# Designing a nanobody against a sulfurtransferase

The target was a sulfurtransferase from a Legionellales bacterium: MIKEISSSEAYGILQESVDAVLIDVRTKMEYEYVGHPKDSIHIALKEPPEWKTFSSFVHDVSSLLKEKFPDVGDLPSIKIFLICRSGKRSSEAALLLEADGYKYLFNVYDGFEGDKNINGHRNLINGWRFSNLPWEQN

The starting nanobody, numbered sequentially along its chain: QVQLVESGGGLVQAGGSLRLSCAASGSVFRIHLAGWYRQAPGKQRELVAAITYDGTTDYADSVKGRFTLSRDNAKNTVYLQMNSLKPEDTAVYYCNVRLIDEYWGQGTQVTVSS

Every structure and binding outcome here came from prediction, with nothing measured at the bench.

1. The first mutant carried D58S in the nanobody's CDR2, where D58 rested against the target's I118 and hydrogen-bonded to its backbone. The swap sharply reduced predicted binding. No reliable pose emerged, but serine may have been too short to reach that backbone. The starting sequence remained the working design.

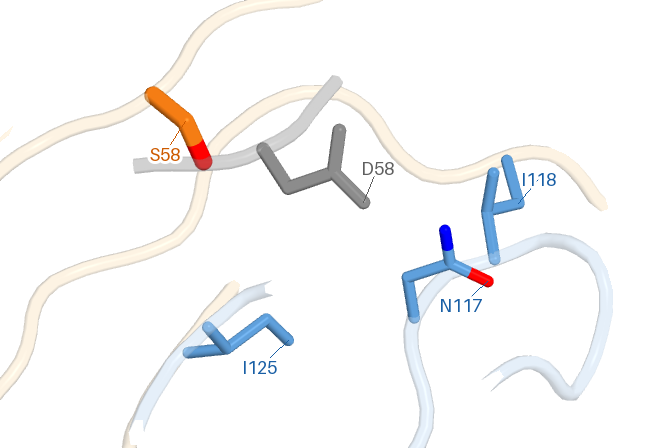
D58S beside target residues N117, I118 and I125, with the old side chain in gray, the new one in orange and the target's residues in blue. Dashes in these pictures mark polar contacts in a single prediction; a bond that most other predictions lack is treated as absent in the text.

2. Next came Y53I, at a CDR2 tyrosine that only grazed the target's Y109. Modelled binding was greatly diminished, and the swap was dropped. The mutant could not be placed with confidence, and so faint an original contact did not explain so large a loss.

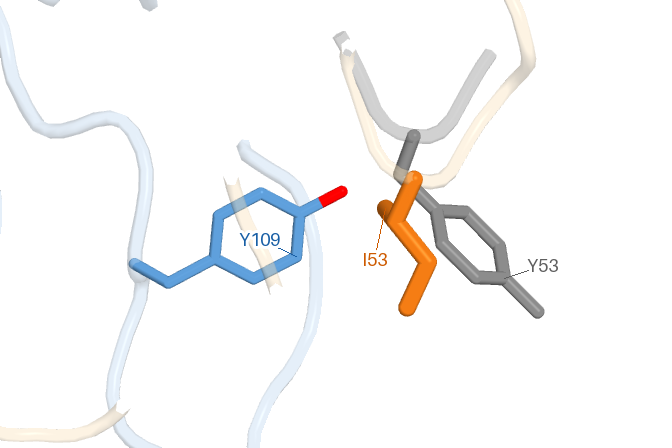
Y53I next to the target's Y109.

3. In CDR1, L33M replaced a leucine that lay against the target's D115. For this mutant, predicted binding was far lower, so leucine stayed. Its position on the target was uncertain. Methionine is also hydrophobic, but its flexible, unbranched chain may have filled the space less snugly.

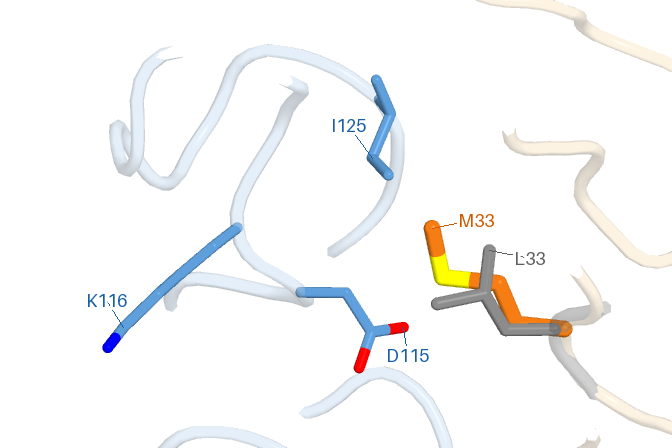
L33M laid onto the earlier design's pose, with target residues D115, K116 and I125.

4. L33W put a bulky aromatic ring in place of the same leucine beside the target's D115. Computed affinity turned out about the same, and the working design kept L33. Tryptophan still packed against D115, but the pose shifted. The nanobody's H32 gained a hydrogen bond to target E4 and left Y109, its T52 traded target I125 for D115, and its Y53 settled against E4. Its R30 lost a salt bridge to target E9. The gains and losses plausibly cancelled.

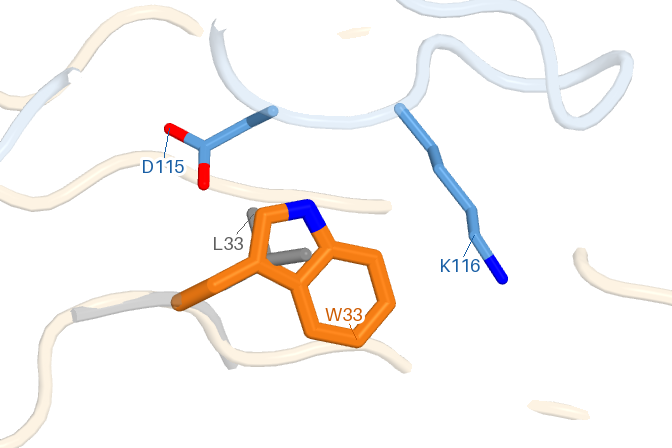
L33W with target residues D115 and K116, the old binder laid onto the new pose.

5. D58H returned to the aspartate that touched the target's I118 and bonded to its backbone. Relative to the working design, the swap cut predicted binding severely and was set aside. No trustworthy pose was found. Histidine can form hydrogen bonds, but its larger, mostly neutral ring probably could not stand in for a compact carboxylate.

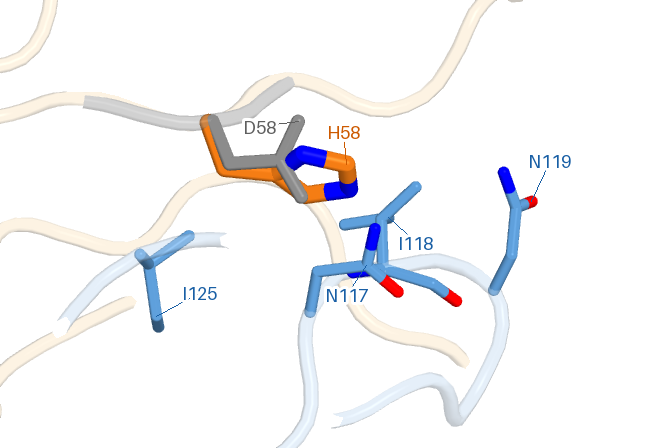
D58H laid onto the earlier design's pose, with target residues N117, I118, N119 and I125.

6. With D58A, the same aspartate at the target's I118 was trimmed to a methyl group. Expected binding was greatly diminished, and D58 stayed. The pose was again uncertain, though alanine's side chain cannot form a hydrogen bond in any orientation. Together, serine, histidine and alanine suggested that this spot needed an acceptor with aspartate's reach and shape.

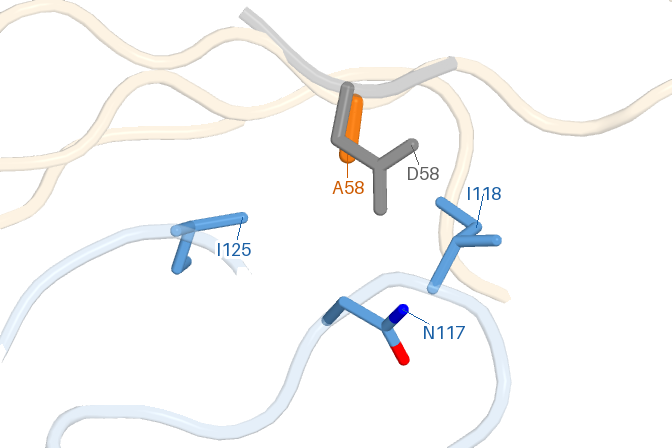
D58A laid onto the earlier design's pose, with target residues N117, I118 and I125.

7. H32L changed a CDR1 histidine that sat against the target's E4 and Y109. For this mutant, modelled binding was lower, and histidine was retained. There was no dependable pose to inspect, but branched leucine may have matched the tyrosine less well than a flat ring did.

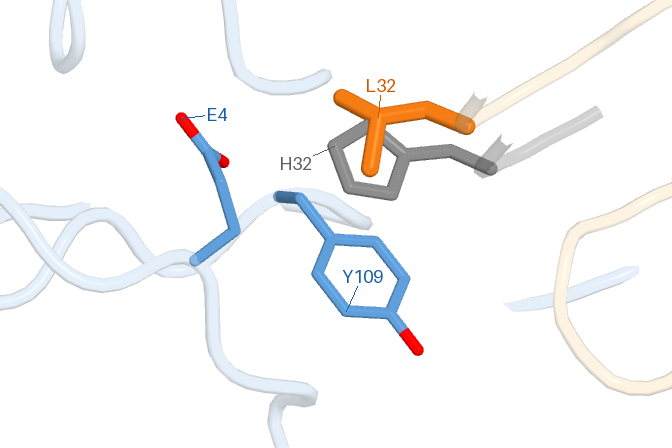
H32L beside the target's E4 and Y109.

8. Y59W enlarged a CDR2 aromatic residue that only brushed the target's I118. Predicted affinity turned out essentially unchanged, and the swap was not kept. Tryptophan made just as little contact, while the neighboring nanobody residue A60 lost its packing against I118. The extra ring surface apparently found nothing useful to cover.

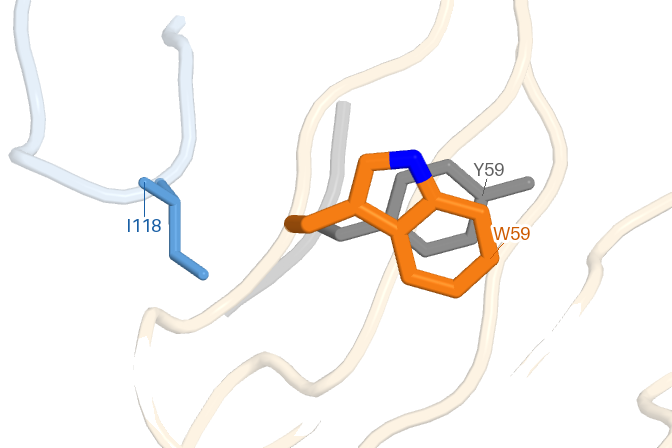
Y59W near the target's I118.

9. L33I exchanged the leucine against the target's D115 for its isomer. The swap reduced computed binding and was discarded. The mutant had no convincing pose. Since methionine also lost ground and tryptophan held level with a shifted pose, shape seemed to matter here more than hydrophobicity alone.

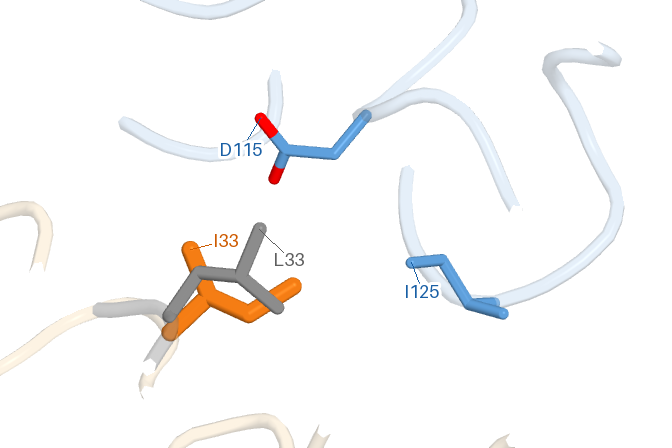
L33I with target residues D115 and I125.

10. Next was T56V, at a CDR2 threonine that scarcely reached the target's I125. Predicted binding was enhanced, and this mutant became the working design. V56 nestled against the target's I125 and F130, and the nanobody's R30 gained a hydrogen bond to target Y109. Valine has nearly threonine's shape, with a methyl replacing the hydroxyl, which likely suited those two greasy neighbors better.

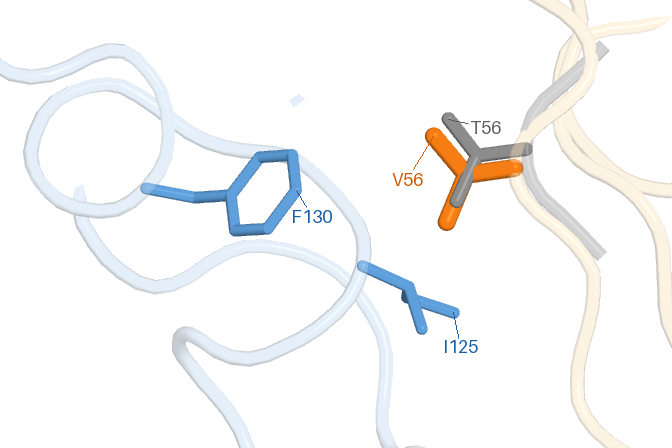
T56V beside the target's I125 and F130.

11. R98L altered CDR3, where arginine formed a salt bridge with the target's D115 and hydrogen bonds to the backbone of its S86 and Y109. For this mutant, expected binding was far lower, so R98 remained. The complex could not be modelled confidently. Leucine offers neither a positive charge nor side-chain hydrogen bonds, the probable reason for the loss.

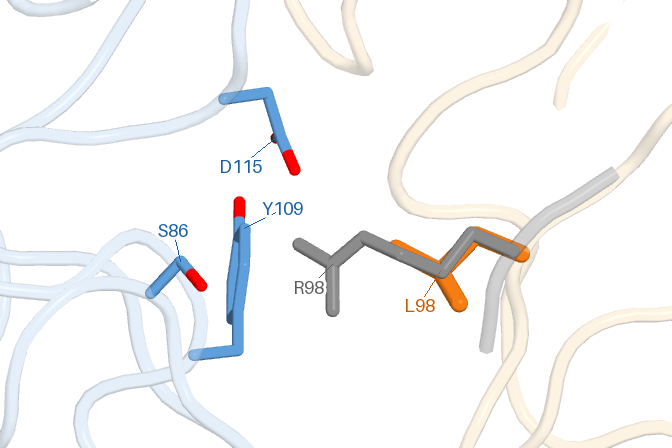
R98L laid onto the earlier design's pose, with target residues S86, Y109 and D115.

12. F29D replaced a CDR1 phenylalanine that, in the working design, leaned on the target's E4. Computed affinity turned out higher, and the swap was carried forward alongside T56V. D29 hardly touched E4, and no new contact explained the gain. A polar residue may simply have suited this spot better than a large hydrophobic ring.

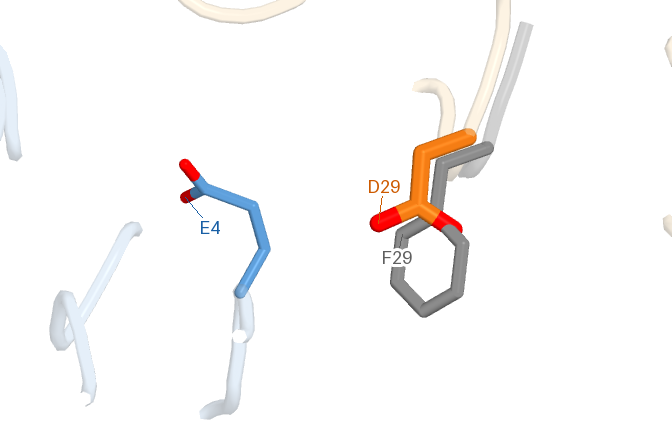
F29D near the target's E4.

13. H32F revisited the CDR1 histidine, which by now packed only against the target's Y109. The swap improved predicted binding and joined T56V and F29D in the working design. F32 contacted both E4 and Y109 on the target, and the nanobody's R98 regained a hydrogen bond to the Y109 backbone. Given leucine's poorer showing here, a flat aromatic ring seemed to be what counted, with phenylalanine providing a broader one than histidine.

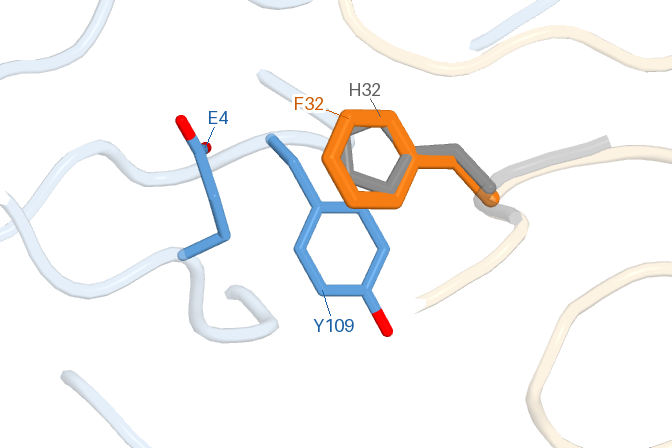
H32F beside the target's E4 and Y109.

14. R98W put tryptophan in place of the arginine that paired with the target's D115 and bonded to its Y109 backbone. Modelled binding was heavily diminished, and the swap was rejected. No credible pose resulted. As with leucine, a neutral side chain apparently could not replace arginine's charge and hydrogen bonds, however much surface it offered.

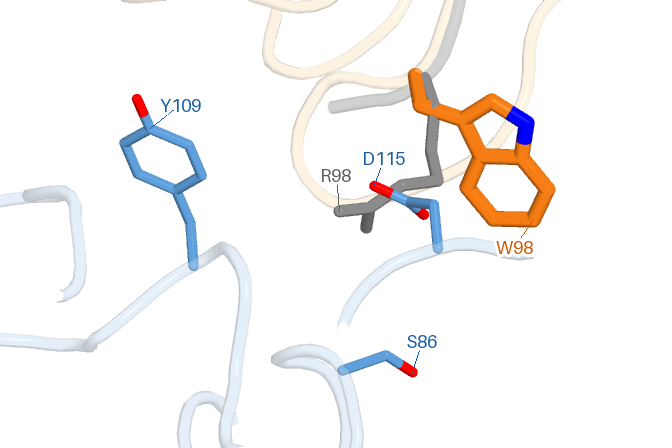
R98W laid onto the earlier design's pose, with target residues S86, Y109 and D115.

15. R30H changed the CDR1 arginine that formed a salt bridge with the target's E9 and lay along its Y109. For this mutant, predicted binding was far lower, and arginine stayed. H30 made neither contact and only skimmed target E4, although the nanobody's A60 recovered its packing against target I118. Histidine was probably too short and too weakly charged to hold E9.

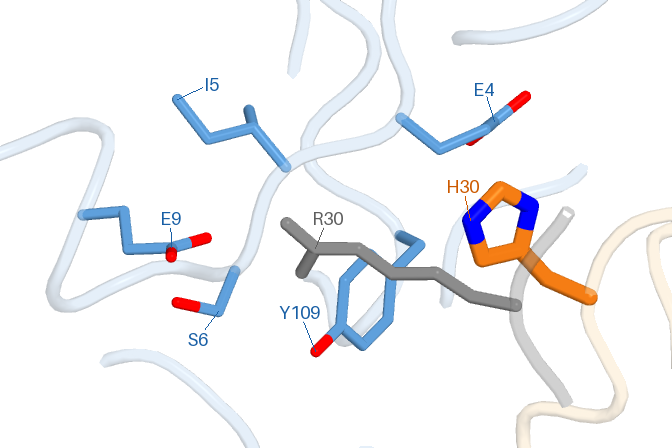
R30H with target residues E4, I5, S6, E9 and Y109.

The best design overall combined F29D, H32F and T56V. Its interface was modelled with confidence, and it was predicted to bind far better than the starting nanobody.

Its sequence was: QVQLVESGGGLVQAGGSLRLSCAASGSVDRIFLAGWYRQAPGKQRELVAAITYDGVTDYADSVKGRFTLSRDNAKNTVYLQMNSLKPEDTAVYYCNVRLIDEYWGQGTQVTVSS

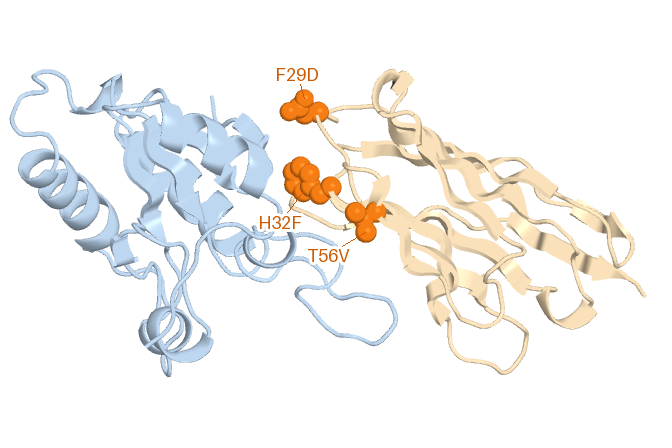
The final complex, with the target in pale blue, the nanobody in pale orange and the side chains that differ from the start as orange spheres.

The predictions favored a binder that kept three charged anchors: R30 for the target's E9, R98 for its D115 and Y109 backbone, and D58 for its I118 backbone. Every replacement tried at these positions carried a large predicted cost. The nanobody's L47, T52, I100 and D101 also contributed contacts, including a salt bridge from D101 to target K88, but none was varied.

Around the anchors, the predictions favored an aromatic ring at binder position 32 against target Y109 and E4, a small hydrophobic side chain at 56 against target I125 and F130, and aspartate over phenylalanine at 29. Leucine suited position 33, and tryptophan brought no gain there or at 59. They argued against methionine or isoleucine at 33, against trading the rings at 32 and 53 for branched aliphatic side chains, and against stripping any anchor of its charge and hydrogen bonds.